# Antibody Fv design against cold shock-like protein CspD

Target, CspD: MDIGIVKWFNNVKGFGFITSDVCEGDIFAHFSEIQAEGYRSLKVGQKVQFELVQGERGASASNITPISEKTL

Starting Fv, numbered sequentially along each chain: VH: QVQLVQSGAEVKKPGASVKVSCKASGYTFEFDSIHWVRQAPGQGLEWMGRILLLNGYAKYAPRLQDRVTMTRDTSTSTVYMELSSLRSEDTAVYYCARSSILRNSFFDVWGQGTTVTVSS VL: DVVMTQSPLSLPVTLGQPASISCKSSQSLADYGGNSILNWFQQRPGQSPRRLIYKASNRASGVPDRFSGSGSGTDFTLKISRVEAEDVGVYYCMQSLYRPLTFGQGTRLEIK

All structures and binding outcomes here were predicted computationally, and none was measured.

## CDR-L1 and the heavy-chain loops

Candidate 1 carried L:Y32F (H: and L: mark the binder's heavy and light chains; target residues have no prefix). L:Tyr32 lay against Phe17, Phe28, Gly58 and Ala59. Summary for L:Y32F: a neutral change in predicted binding, so it was not kept. Phenylalanine held both aromatic contacts and traded Ala59 for Arg57, suggesting that the hydroxyl was dispensable.

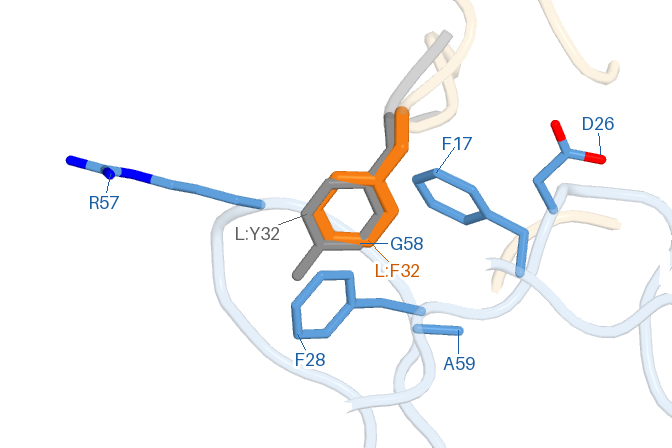
L:Y32F, with the old side chain gray, the new one orange, and target residues including Phe17 and Phe28 blue. Dashes in these pictures mark polar contacts in a single prediction; the description keeps to bonds found in a majority of the models.

Candidate 2 combined H:S33I/H:Y57N/L:Y32W/L:Y98D. H:Ser33 had hydrogen-bonded to Asp21, H:Tyr57 covered Met1 and Asp2, L:Tyr32 met the target's phenylalanine pair, and L:Tyr98 touched Gln54 and Gly58. This set was flagged as probably far looser, by prediction, than the best design so far. No reliable complex emerged, so contacts could not explain the loss.

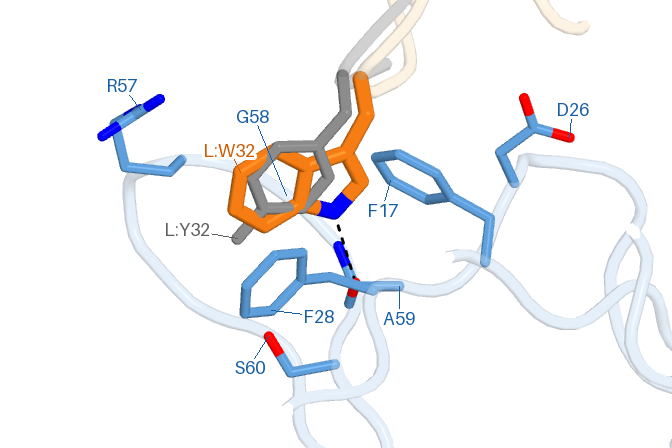
L:Y32W beside target Phe17, Phe28 and Ala59.

Candidate 3 introduced H:E30H/H:I101S/H:N104D/L:S96R. H:Glu30 had paired with Lys47, H:Ile101 rested on Ile3, Ile5, Ser20 and Asp21, H:Asn104 had no steady partner, and L:Ser96 hydrogen-bonded to Glu24. The computed consequence for complex formation: a large loss. The binding geometry was uncertain, though removing a hydrophobic anchor or crowding Glu24 could have contributed.

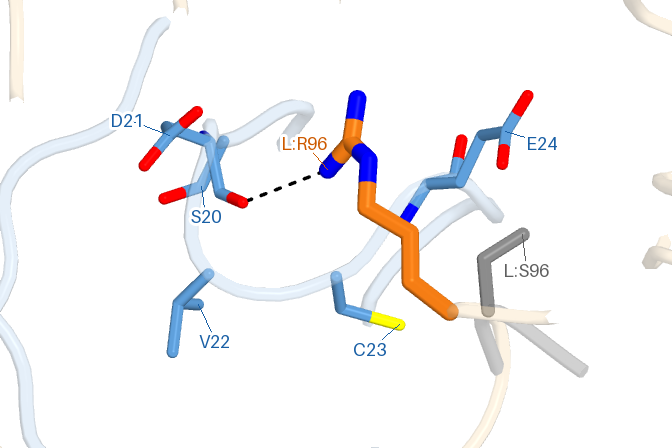
L:S96R beside target Ser20 through Glu24.

Candidate 4 made only H:N104G, at a CDR-H3 position without a lasting contact. In summary, the change was predicted to be neutral and was not kept. Glycine grazed Glu24, while H:Phe31 lost Ile3. The asparagine apparently contributed little in this design.

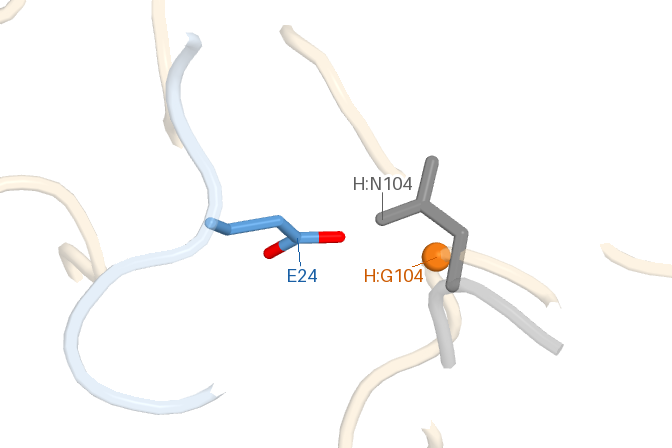
H:N104G near target Glu24.

## The target's Ile3 and Phe17 patches

Candidate 5 carried H:F31Y/H:Y57R/L:Y32E/L:R99K. H:Phe31 had touched Ile3 and Lys47, H:Tyr57 the target's N-terminus, and L:Tyr32 the phenylalanine patch. L:Arg99 lay along Val22 and Leu52, with a backbone hydrogen bond to Gln54. The prediction flagged this set as probably looser than the best design so far.

H:Tyr31 kept its contacts, but H:Arg57 only brushed Met1, L:Glu32 lost Gly58 and Ala59, and L:Lys99 retained just Val22. Thinner packing and a carboxylate against aromatic rings plausibly outweighed new interactions, including a salt bridge from H:Lys59 to Asp2.

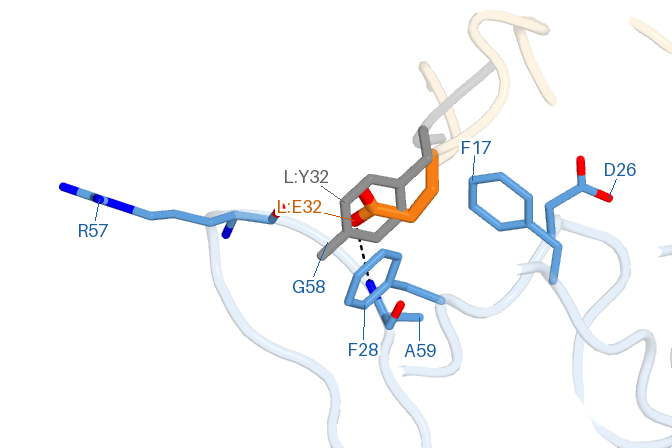
L:Y32E beside target Phe17, Phe28 and Gly58.

Candidate 6, H:F31N/H:Y57L, replaced one ring on Ile3 and Lys47 and another on Met1 and Asp2. Its modelled consequence for complex formation: no clear difference, so the starting design stayed. H:Asn31 hydrogen-bonded to Lys47 and H:Leu57 scarcely reached Met1, suggesting that neither ring was essential.

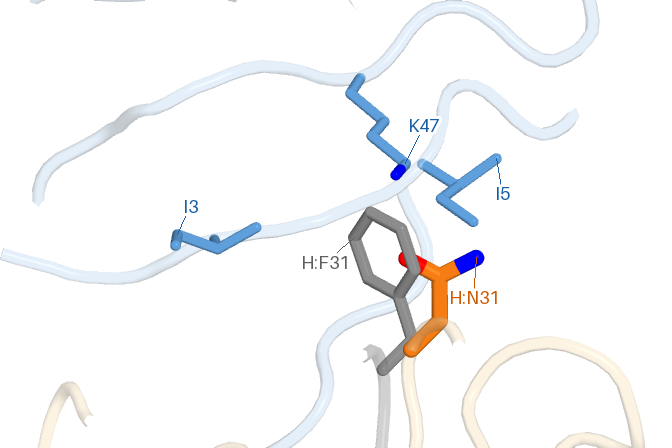
H:F31N near target Ile3, Ile5 and Lys47.

Candidate 7, H:F31E/H:S33R/H:Y57M/L:Y32W, changed those same two rings, the serine bonded to Asp21, and the tyrosine on Phe17 and Phe28. Summary for this set: a large predicted setback. The Fv could not be placed reliably. Arginine might have complemented Asp21 in charge but may have been too bulky for the serine's site.

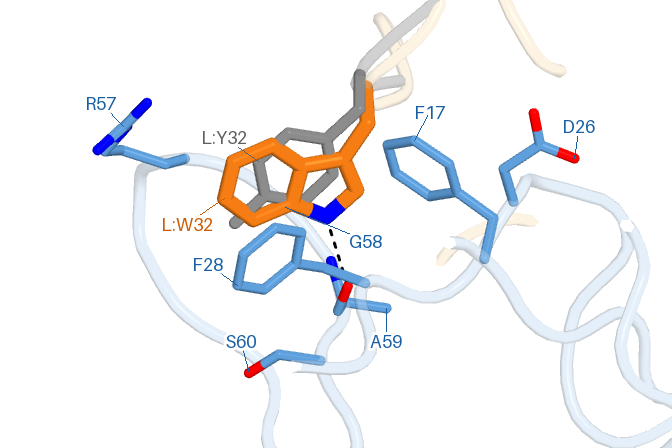
L:Y32W with target Phe17, Phe28 and Arg57.

Candidate 8 combined H:F31R/H:S33H/H:L52Y/L:Y32L. H:Phe31 and H:Leu52 had shared Ile3, H:Ser33 bonded to Asp21, and L:Tyr32 covered the phenylalanines. Modelling flagged it as probably much looser than the best design so far. No trustworthy structure was available to apportion the loss, although H:Ser33 had again been enlarged.

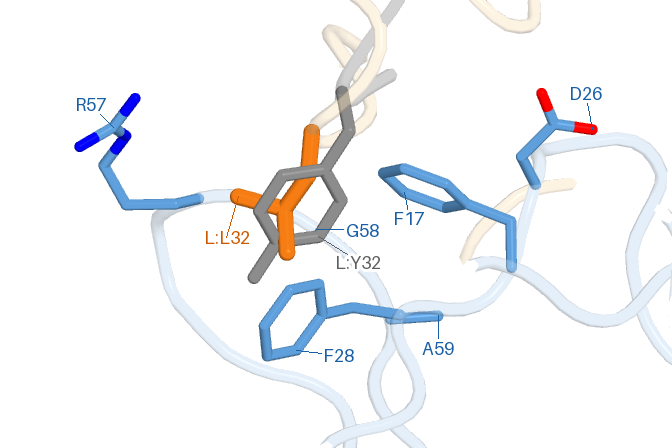
L:Y32L beside target Phe17 and Phe28.

## The target's Asp21–Gly25 loop

Candidate 9 introduced H:F106M/L:I37L/L:N39S/L:L97G. H:Phe106 had pressed against Asp21, Cys23 and Glu24, and L:Ile37 against Glu24 and Gly25. L:Asn39 hydrogen-bonded to Glu24, while L:Leu97 skimmed Cys23 and Gly25. The expected consequence for complex formation: a large loss. The complex was poorly defined, perhaps because several supports for one loop changed together.

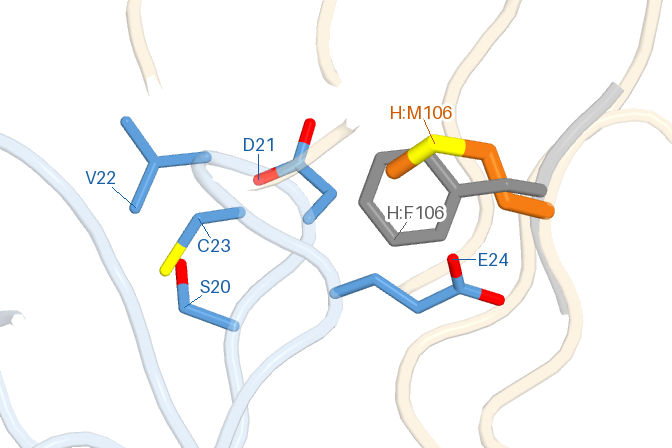
H:F106M beside target Asp21, Cys23 and Glu24.

Candidate 10, H:F31L/L:R99L, replaced the ring on Ile3 and Lys47 and the arginine along Val22 and Leu52. Summary for the pair: a large predicted improvement, and both mutations were carried forward.

H:Leu31 touched Ile5, and L:Leu99 kept the arginine's packing and backbone bond. H:His35 gained a hydrogen bond to the Asp21 backbone, H:Arg50 reached Val22, and H:Lys59 paired with Asp2, although CDR-H3 lost some packing. Leucine probably suited the nonpolar Val22 and Leu52 better than arginine or lysine did, but neither mutation was tested alone.

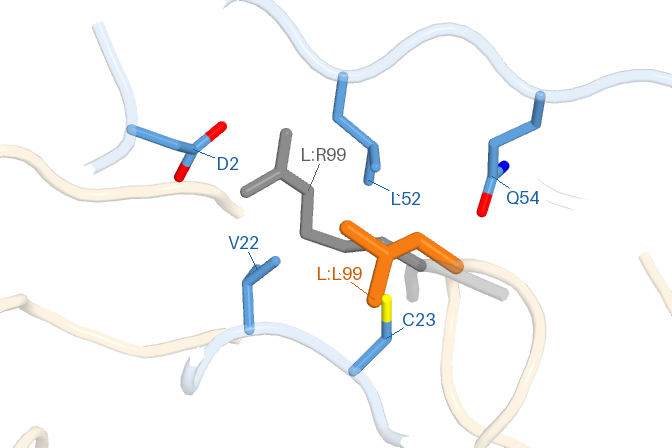
L:R99L beside target Val22, Leu52 and Gln54.

Candidate 11 added L:L101F in CDR-L3, where leucine had only grazed Val22. It was flagged as probably tighter, by prediction, than the best design so far, and was kept. The ring lay against Val22 and Cys23, likely filling spare room. CDR-H3 gained contacts with Gly4, Thr19 and Asp21, while the recent H:His35 and H:Arg50 contacts disappeared.

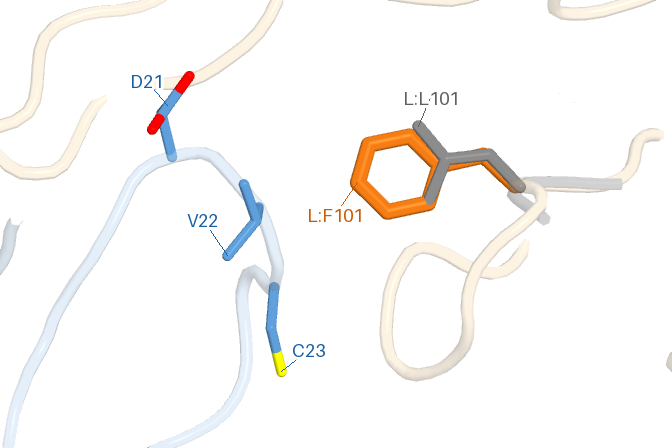
L:L101F beside target Asp21, Val22 and Cys23.

Candidate 12 made only H:S33L, at the CDR-H1 serine that sat against Asp21 and hydrogen-bonded to it. Its computed consequence for complex formation: a large loss. No dependable binding geometry remained. Leucine added bulk and removed the hydroxyl, and a need for a small polar residue here would also fit the isoleucine, arginine and histidine results.

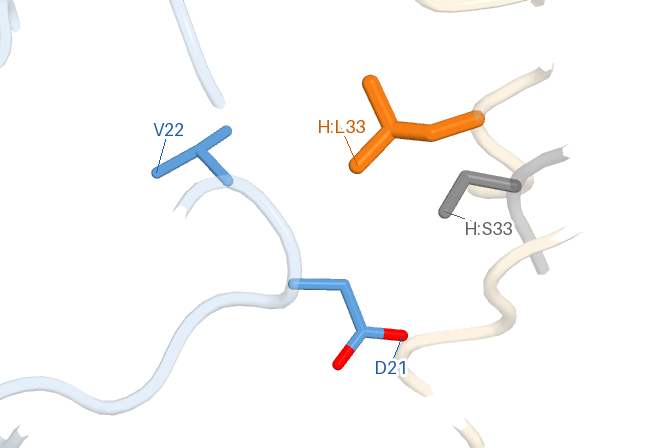
H:S33L beside target Asp21 and Val22.

## CDR-H3 and the light-chain loops

Candidate 13 carried H:L52I/H:I101F/L:Y32W/L:Y98R. H:Leu52 had touched Ile3, and H:Ile101 spanned Ile3 to Ile5 plus Ser20 and Asp21. L:Tyr32 covered the phenylalanine patch, and L:Tyr98 bonded to the Gly55 and Gly58 backbones. In summary, a large setback was predicted.

H:Phe101 retained only Gly4 and Ile5, L:Arg98 kept only the Gly55 bond, and CDR-L3 lost packing at Val22 and Leu52. These losses probably outweighed gains such as the hydrogen bond from L:Trp32 to the Ala59 backbone.

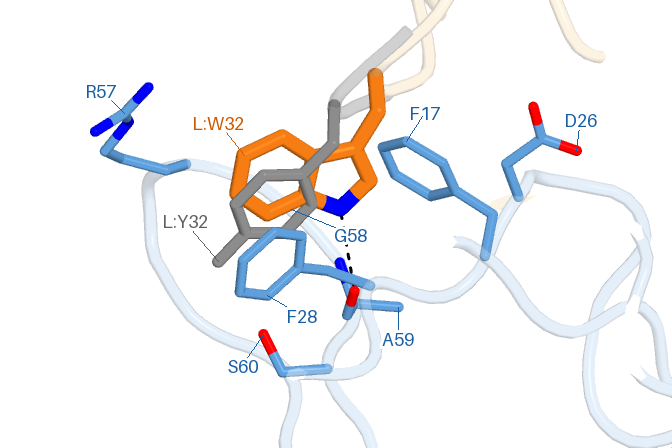
L:Y32W near target Phe17, Phe28 and Ala59.

Candidate 14 combined H:L102I/L:Y32F/L:G33S/L:S96T. H:Leu102 had rested on Ile5 and L:Tyr32 on the phenylalanine patch, while L:Gly33 lacked a steady partner and L:Ser96 bonded to Glu24. Modelling flagged the set as probably tighter than the best design so far, and it was adopted.

L:Ser33 gained a hydrogen bond to Asp26, L:Phe32 and L:Thr96 preserved the earlier contacts, and H:Ile102 only brushed Ile5. The added bond was a plausible cause, but no candidate isolated it.

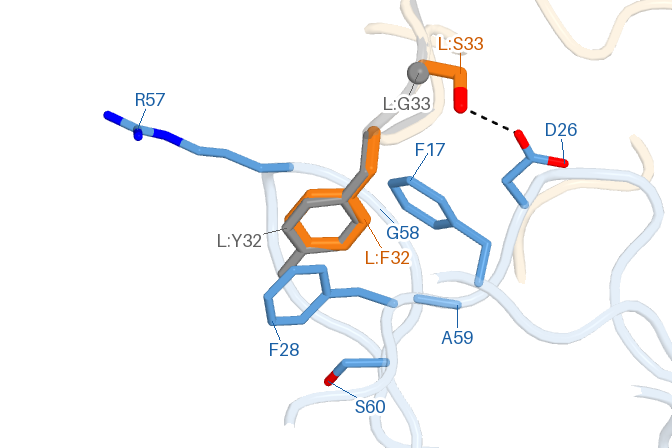
L:Y32F/L:G33S beside target Phe17, Asp26 and Phe28.

Candidate 15 introduced H:S33R/H:I102V/H:F106K/L:S33Y. H:Ser33 had bonded to Asp21 and L:Ser33 to Asp26, while H:Ile102 skimmed Ile5 and H:Phe106 lay on Asp21, Cys23 and Glu24. The predicted consequence for complex formation: a large loss. No credible complex emerged. Positive charge near the acidic loop apparently could not replace a close fit.

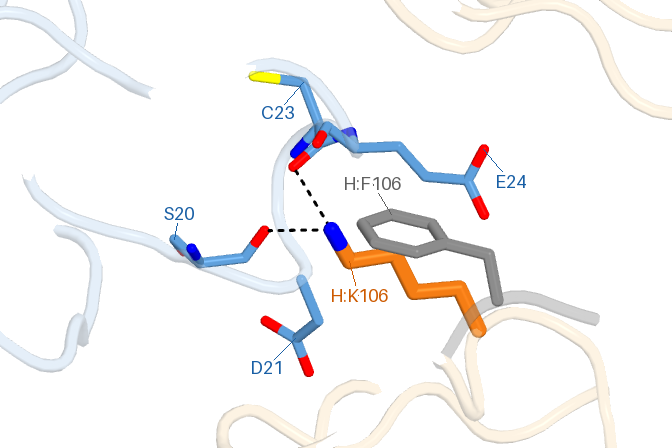
H:F106K beside target Asp21, Cys23 and Glu24.

## The whole interface

The best design overall was candidate 14, predicted to bind far better than the start. It carried H:F31L/H:L102I/L:Y32F/L:G33S/L:S96T/L:R99L/L:L101F.

Final Fv: VH: QVQLVQSGAEVKKPGASVKVSCKASGYTFELDSIHWVRQAPGQGLEWMGRILLLNGYAKYAPRLQDRVTMTRDTSTSTVYMELSSLRSEDTAVYYCARSSIIRNSFFDVWGQGTTVTVSS VL: DVVMTQSPLSLPVTLGQPASISCKSSQSLADFSGNSILNWFQQRPGQSPRRLIYKASNRASGVPDRFSGSGSGTDFTLKISRVEAEDVGVYYCMQTLYLPFTFGQGTRLEIK

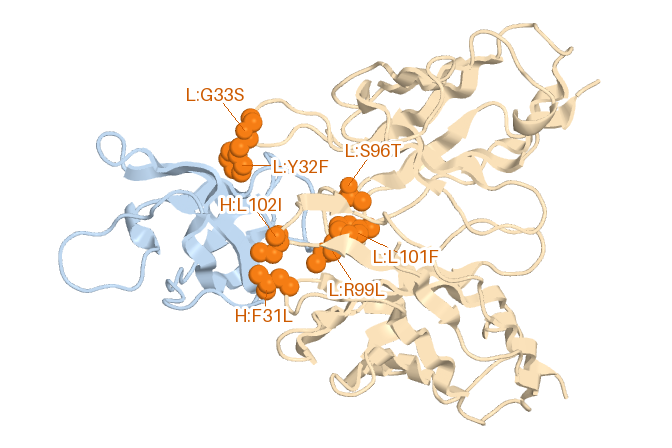
The final complex, with the target pale blue, the binder pale orange, and side chains differing from the start as orange spheres.

The predictions favored closely fitted polar partners for the target's acidic residues. H:Ser33 and H:Arg50 held Asp21, while H:Arg50 and H:Lys59 paired with Asp2. L:Asn39, L:Arg51 and a small hydroxyl residue at L:96 held Glu24, and L:Ser33 reached Asp26.

Around these they favored hydrophobic packing: L:Leu99 and L:Phe101 at Val22, H:Ile101 across Ile3 and Ile5, H:Phe106 on the acidic loop, phenylalanine or tyrosine at L:32 against Phe17 and Phe28, and L:Tyr98 along Gln54 to Gly58. Positions H:31 and H:57 appeared more tolerant.

The clearest thing to avoid was a bulky residue at H:33. On the weaker evidence of combined mutations, the predictions also disfavored charges in place of the packing rings at L:32, L:98 and H:106, replacing H:Ile101, and changing several partners of Glu24 at once.